Engineer: The target is a helix-turn-helix domain-containing protein from Hyphomicrobiales, possibly just one domain of it: MDSMTEIMGVLRAGRALLGLSQEELAGLAGVSRQIVVRIEKGESNVLVDAIDKVRSALEAGGVIFIDGSPERGPGVAMTRRPDLGLPVVSSPPDRL

The starting nanobody, numbered sequentially, is: EVQLVESGGGLVQAGGSLRLSCVASGIGASLDYMAWYRQPPGNERDWVATIILGITGYADSVKGRFTVSRDNAKNTLYLQMNSLEPEDTATYYCWDTWRRIWGQGTLVTVSS

A model of the two together, with the target as the first chain:
């Protein structure tokens, strides 16, 4: 299993969960749109720092990254807002 | 069902300022995952700014001049627009990225 292919998949899925374009994610992460495009294509010459910025922006937006196991590849989920006394947004609608 | 209504648009001179509002209403309305887009006359909608939970992002063309914010008590999203340029002329829309809902838009015209 190519680890860059898995990284590409979970980052793209996380962006889809938040309903973001590549441009929006780039702005939130503080990187160029081209960097997001290259990361999602799995290009090998993208700096780890840029990948970390994109992942961190997705996590700040509520994405949980789930490690893979022998039985299941890696995945993503959304955090629920456990604020007592406030409404919790329902599960996200189907994605792209 | 959630509805979004923008307001605060109008005619303003270049260099001026304007604050747009977007009020969210309806059962389950929240401002957790929101964005502003704009549609210049005769063009497609362009991304302006996004606010998701505690983080914000801006298009390069507005960075430093526009600020997105929200007041959860009033269920209102704001776009503060400073140093306006004629190129900022557009209909401005709020967008709920989670529910995939557009508002109806508010027109901003910046005269030179």
């Amino acid at each position: 299993m190519d680890s860059m292919t898995e990284i590409m998949g979970v980052l793209r899925a996380g962006r889809a969960l938040l309903g973001l374009s590549q441009e929006e994610l780039a702005g939130l992460a503080g990187v160029s749109r081209q960097i997001v495009v290259r990361i999602e294509k799995g290009e090998s010459n993208v700096l780890v720092d840029a990948i970390d910025k994109v992942r961190s922006a997705l996590e700040a937006g509520g994405v949980i990254f789930i490690d893979g196991s022998p039985e299941r590849g890696p995945g993503v989920a959304m955090t629920r807002r456990p604020d007592l006394g406030l409404p919790v947004v329902s599960s996200p609608p189907d994605r792209l | 069902e959630v509805q979004l209504v923008e307001s605060g648009g109008g005619l303003v001179q270049a260099g001026g300022s304007l604050r747009l509002s977007c009020v969210a209403s309806g059962i389950g309305a929240s401002l957790d995952y929101m964005a502003w887009y704009r549609q210049p006359p005769g063009n497609e909608r362009d991304w302006v700014a996004t606010i998701i939970l505690g983080i914000t992002g801006y298009a390069d063309s507005v960075k430093g001049r526009f600020t997105v914010s929200r007041d959860n008590a009033k269920n209102t999203l704001y776009l503060q627009m400073n140093s306006l340029e004629p190129e900022d002329t557009a209909t401005y829309y709020c967008w709920d990225t989670w529910r995939r809902i557009w508002g109806q838009g508010t027109l901003v015209t910046v005269s030179s």

Analyst: Every change in binding here, like every structure, is a prediction rather than a measurement.

Engineer: The first step makes I52→D and T56→Y in the binder's CDR2. What happens?

Analyst: The predicted effect is negative. Neither the start nor this variant has a reliable placement on the target, so contacts can't explain it. The start remains the best design so far.

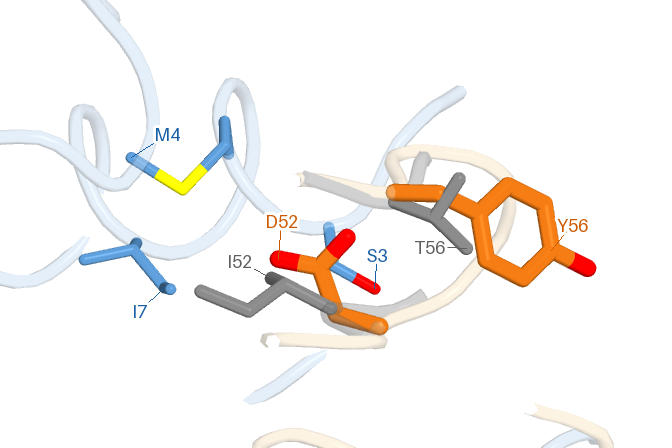
I52→D and T56→Y near target S3, M4 and I7, with old side chains gray, new ones orange and target residues blue. These views use one predicted model apiece and draw its polar contacts as dashes; some don't hold up in repeat predictions, and the text doesn't count them.

Engineer: What about T97→R and R99→M in CDR3?

Analyst: A large predicted gain, making this the best design so far. The binder now settles into a defined position. Its R97 forms a salt bridge with target E24 and a hydrogen bond to the backbone of target G19, while M99 makes no lasting contact. The long, positive arginine probably anchors the loop, though the substitutions aren't tested separately.

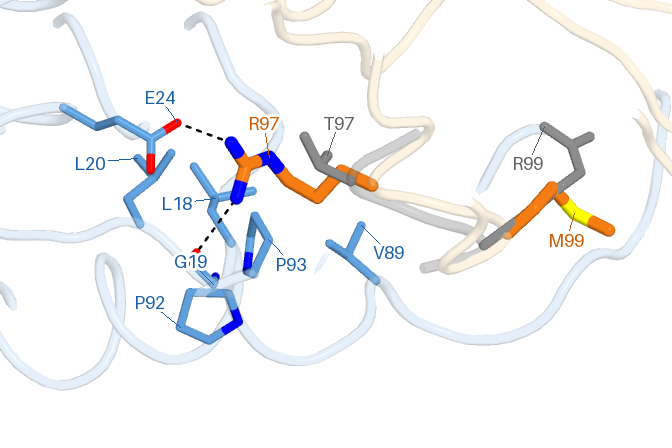
T97→R and R99→M, with target residues including G19, E24 and P92.

Engineer: On top of that, I52→L in CDR2 and W98→D in CDR3?

Analyst: The modelled interaction gets stronger, and both are carried forward. Binder I52 lay against target G61, and L52 also reaches the hydrophobic L20 and L28. Binder position 98 trades contact with target L86 and P87 for a salt bridge with R81. The binder shifts, bringing its Y33 against target L18 and into a hydrogen bond with the G61 backbone. Better nonpolar fit and charge pairing may both contribute.

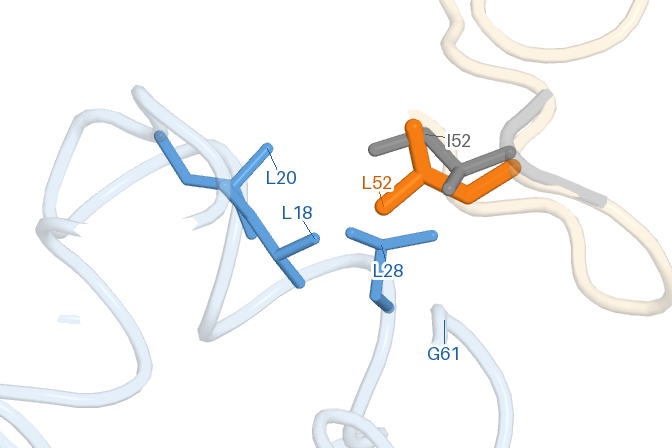
I52→L beside target L18, L20, L28 and G61.

Engineer: Next, Y33→I in CDR1 and T50→V in CDR2?

Analyst: Predicted affinity falls sharply, so neither is kept. Binder Y33 rested against target L18, M78 and R81 and bonded to G61, while binder T50 touched L28 and hydrogen-bonded to E24. Both replacements lack a hydroxyl, which may be why the variant has no dependable binding position.

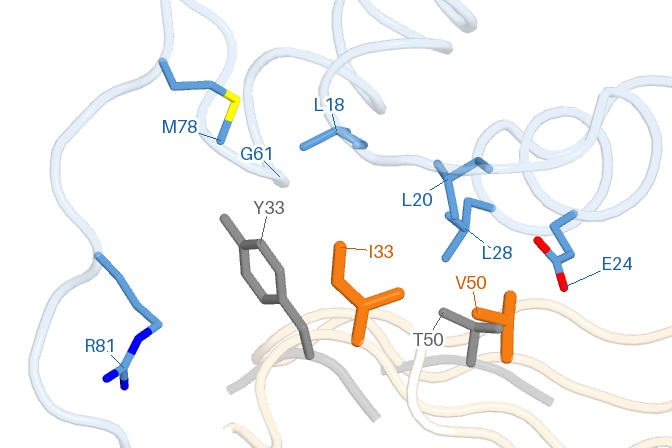
Y33→I and T50→V, with target L18, E24, L28, G61, M78 and R81.

Engineer: How about I27→V in CDR1 with L53→M in CDR2?

Analyst: Predicted affinity is essentially unchanged, and the best design so far stands. Binder position 27 has no stable contact either way. M53 meets target A60, where L53 met G61 and R81. As the binder shifts, its Y37, W95 and W102 reach target P92, but its D32 loses a salt bridge with R81 and its Y33 leaves L18 and M78. These changes may cancel out.

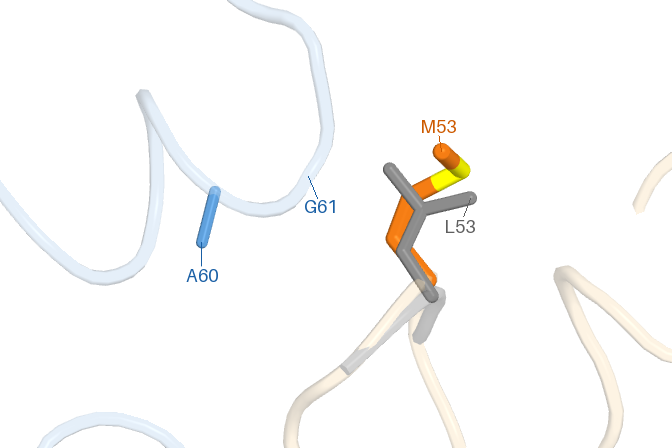
L53→M beside target A60 and G61.

Engineer: And L53→N, G54→D and T56→A, all in CDR2?

Analyst: The predicted effect is neutral, and they aren't adopted. Binder N53 hydrogen-bonds to the backbone of target A60, D54 finds no regular partner, and position 56 still only grazes target G27 and L28. Binder Y33 and D98 add contact with G61 and R81 respectively, but the D32 salt bridge and Y33's contacts with L18 and M78 go. Position 53 seems able to take a polar side chain.

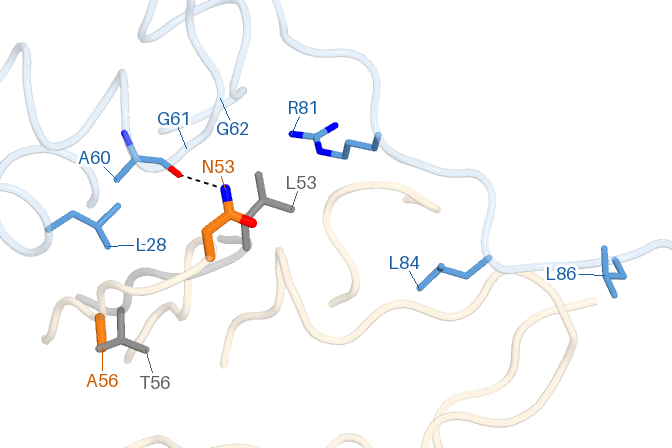
L53→N and T56→A, with target L28, A60, G61 and R81.

Engineer: What do I27→T, Y58→W and R97→P do, across the three CDRs?

Analyst: They are expected to hurt badly and are dropped. No reliable placement remains. Binder I27 had no stable contact and Y58 only brushed target G27, so R97 is the likeliest cause: proline can reproduce neither its salt bridge with target E24 nor its bond to G19.

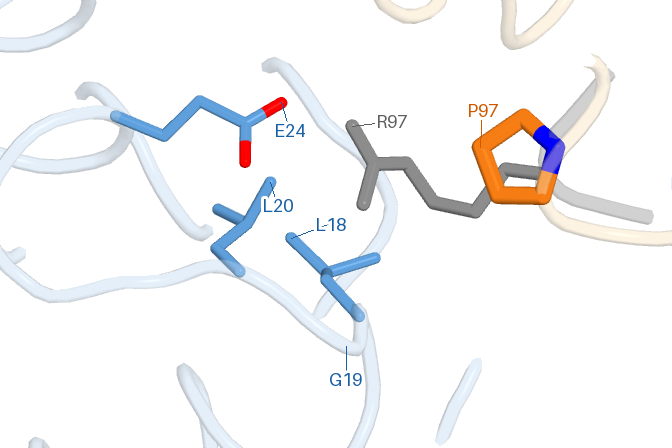
R97→P beside target L18, G19, L20 and E24.

Engineer: Suppose the step is D32→G and Y33→F in CDR1, with L52→P in CDR2?

Analyst: That gives a large predicted loss, so the best design so far stays. The binder's position becomes uncertain. Glycine removes the charge that paired with target R81, phenylalanine lacks tyrosine's hydroxyl, and proline constrains the backbone while removing leucine's reach toward target L20 and L28. Any of these could be responsible.

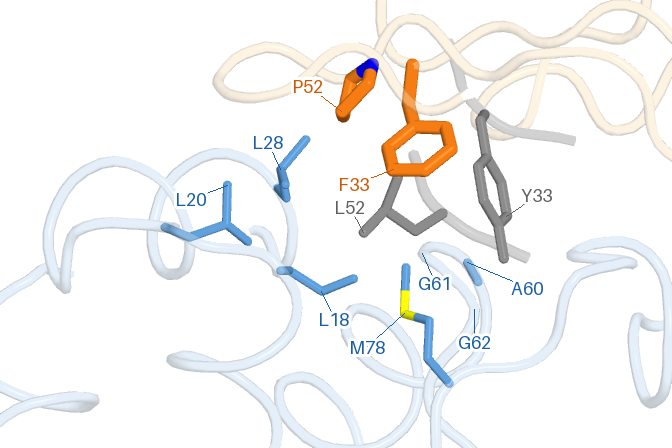
Y33→F and L52→P, with target L18, L20, L28, G61 and M78.

Engineer: What about Y33→K in CDR1 and T56→L in CDR2?

Analyst: The modelled interaction gets weaker, and both are discarded. Binder K33 holds none of tyrosine's contacts, and L56 still just skims target G27 and L28. The binder moves, and although its L53 reaches target P82, its D32 and D98 lose their salt bridges with R81. A positive lysine may sit poorly near that arginine.

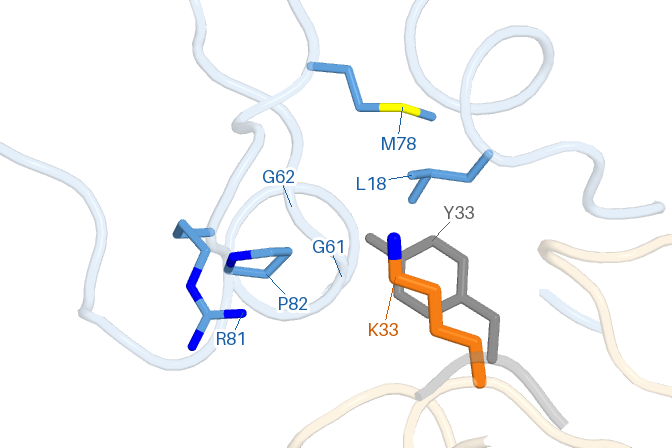
Y33→K, with target L18, G61, M78, R81 and P82.

Engineer: Then L53→R in CDR2 with R97→S in CDR3?

Analyst: The predicted effect is strongly negative, so they aren't kept. Binder S97 loses the links to target G19 and E24. The binder docks differently, with its R53 pairing with E24, where L53 had touched G61 and R81. Supplying the positive charge from another loop apparently doesn't substitute for R97.

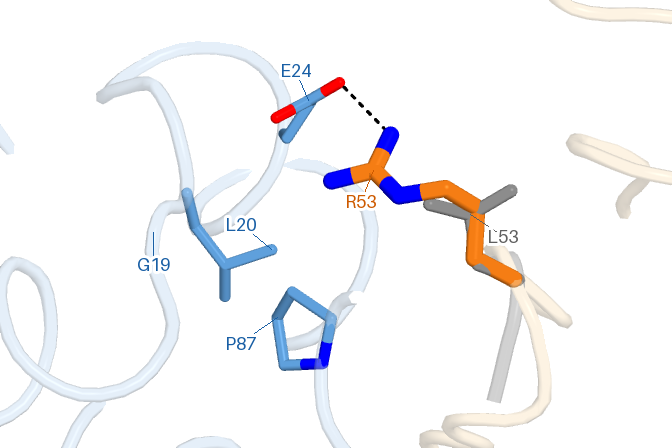
L53→R, with target G19, L20, E24 and P87.

Engineer: And L53→I and G57→L in CDR2, with R97→Q in CDR3?

Analyst: Predicted affinity falls steeply, and the best design so far is unchanged. The variant has no trustworthy placement. Glutamine can donate hydrogen bonds but has no charge for target E24. Leucine also adds bulk where binder G57 lay close to target G27 and L28, so the cause is ambiguous.

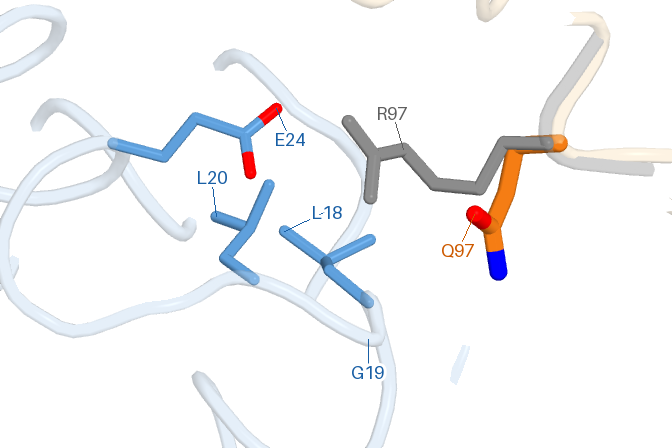
R97→Q beside target L18, G19, L20 and E24.

Engineer: How do S30→T and Y33→D in CDR1 fare?

Analyst: They bring a large predicted loss and are set aside. Binder position 30 gives up a faint contact with target R81. D33 forms a salt bridge with R81, but lacks tyrosine's contacts with target L18, M78 and G61. An extra charge pair seems a poor exchange for that ring and hydrogen bond.

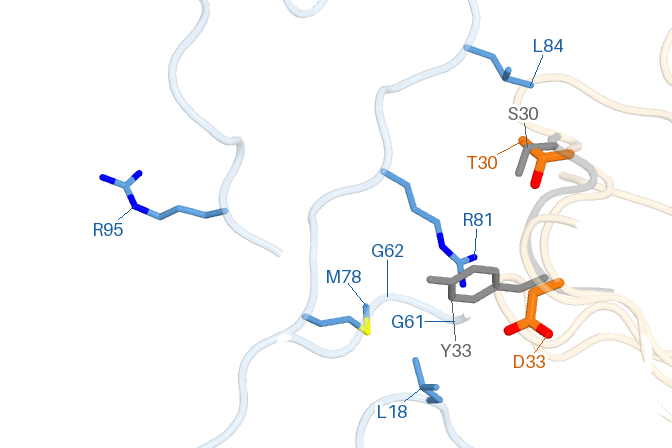
Y33→D and S30→T, with target L18, G61, M78 and R81.

Engineer: What about I27→G in CDR1 and G57→W in CDR2?

Analyst: The modelled interaction gets much weaker, so neither stays. The binder no longer settles convincingly. Its I27 had no lasting target contact, which points toward position 57: tryptophan may not fit beside target G27 and L28. A glycine at binder position 27 could also loosen CDR1.

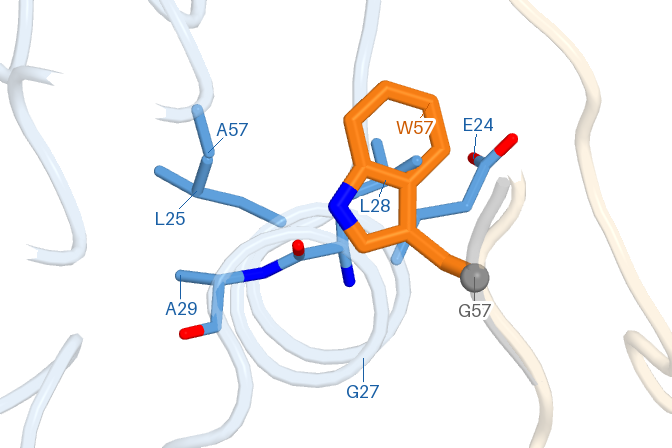
G57→W, with target E24, G27, L28 and A57.

Engineer: And Y33→F in CDR1 with G57→S in CDR2?

Analyst: This pair is expected to hurt greatly and isn't carried forward. Modest as both substitutions look, the binder's placement becomes unreliable. Its Y33 may need the hydroxyl to bond with target G61, or its position 57 may need glycine's small size and backbone freedom. This step can't distinguish the two.

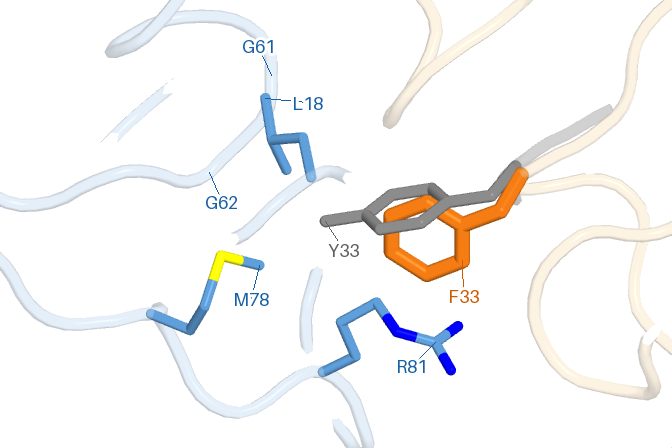
Y33→F, with target L18, G61, M78 and R81.

Engineer: What happens with G28→T in CDR1, G54→T in CDR2 and M99→R in CDR3?

Analyst: Predicted affinity rises, and this becomes the best design so far. The binder shifts, but none of the new side chains holds a steady contact, and its position 54 even loses a light touch on target A60. The contacts don't explain the gain.

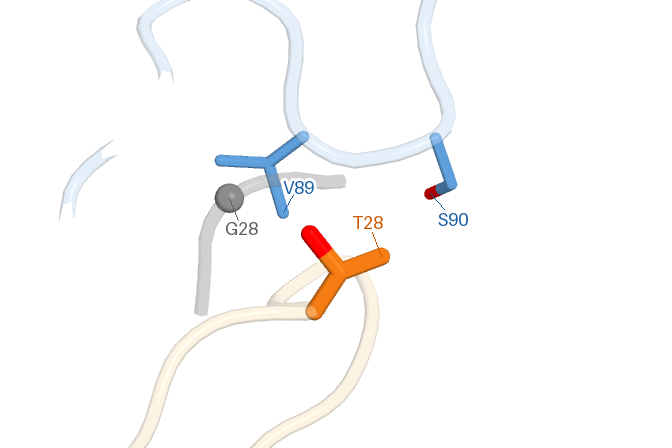
G28→T, with target V89 and S90.

Engineer: From there, T28→G in CDR1 and R97→K in CDR3?

Analyst: There is little predicted change, so T28 and R97 stay. Binder G28 just brushes target G85. K97 preserves both the salt bridge with target E24 and the bond to the G19 backbone, suggesting that this site wants a long, positive side chain rather than arginine specifically.

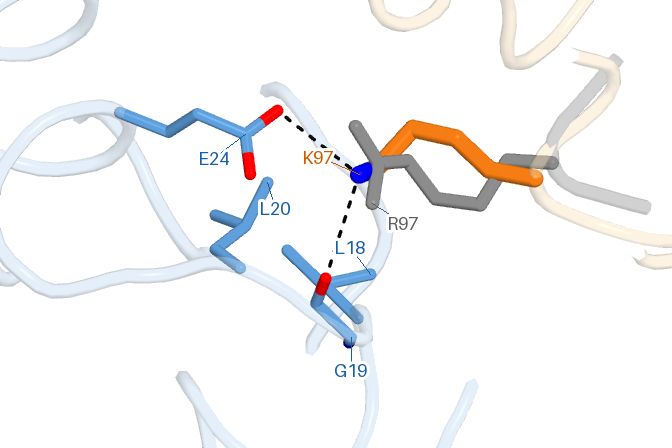
R97→K beside target L18, G19, L20 and E24.

Engineer: And L53→F with G57→Y in CDR2?

Analyst: The result is a large predicted loss, and both are dropped. No dependable placement survives. Binder L53 lay against target G61, and binder G57 close to target G27 and L28. Either ring could crowd the interface, though every variant replacing G57 fares poorly, which casts more suspicion there.

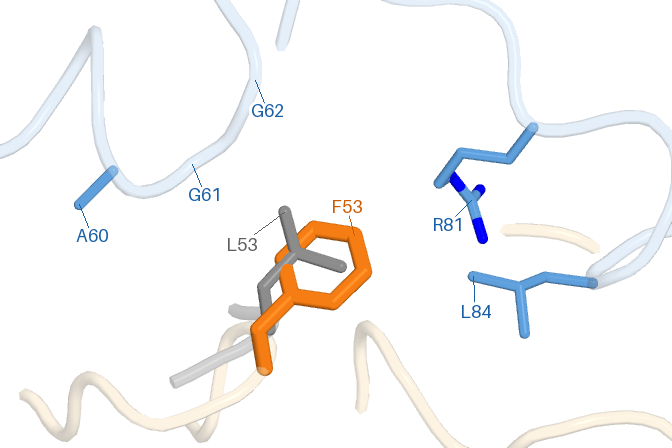
L53→F, with target A60, G61, G62 and R81.

Engineer: Which design is best overall?

Analyst: The one carrying G28→T, I52→L, G54→T, T97→R and W98→D, with a confidently modelled interface and a large predicted gain over the start: EVQLVESGGGLVQAGGSLRLSCVASGITASLDYMAWYRQPPGNERDWVATILLTITGYADSVKGRFTVSRDNAKNTLYLQMNSLEPEDTATYYCWDRDRRIWGQGTLVTVSS

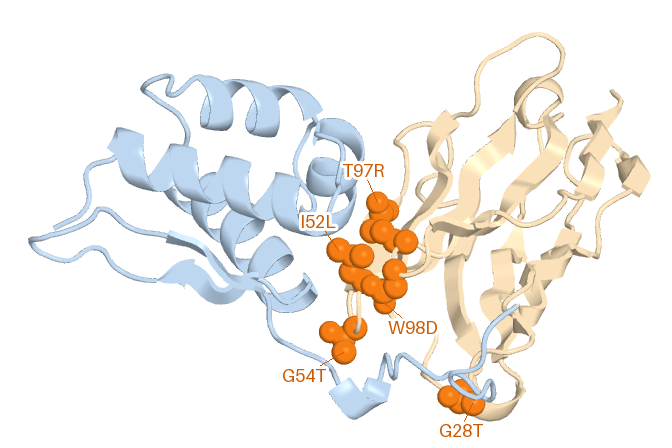
The final complex, with the target pale blue, the binder pale orange and side chains that differ from the start as orange spheres.

Engineer: What does this target want from a binder?

Analyst: The predictions favor a nonpolar patch flanked by matched charges. On the binder, arginine or lysine at 97 engages target E24 and the G19 backbone, while acidic D32 and D98 pair with target R81. Binder L52, L53 and I55 cover the surface formed by target L20, L28, A57, A60 and G61. Tyrosine at binder position 33 lies against target L18 and R81 and bonds to the G61 backbone. Binder T50 offers a hydroxyl to target E24, and framework W47 rests on E23 and E24.

Binder position 53 appears more forgiving, accepting methionine or asparagine. The predictions argue against removing the charge at 97 or replacing Y33 or G57, although those substitutions always come with others, so their individual costs remain inferred.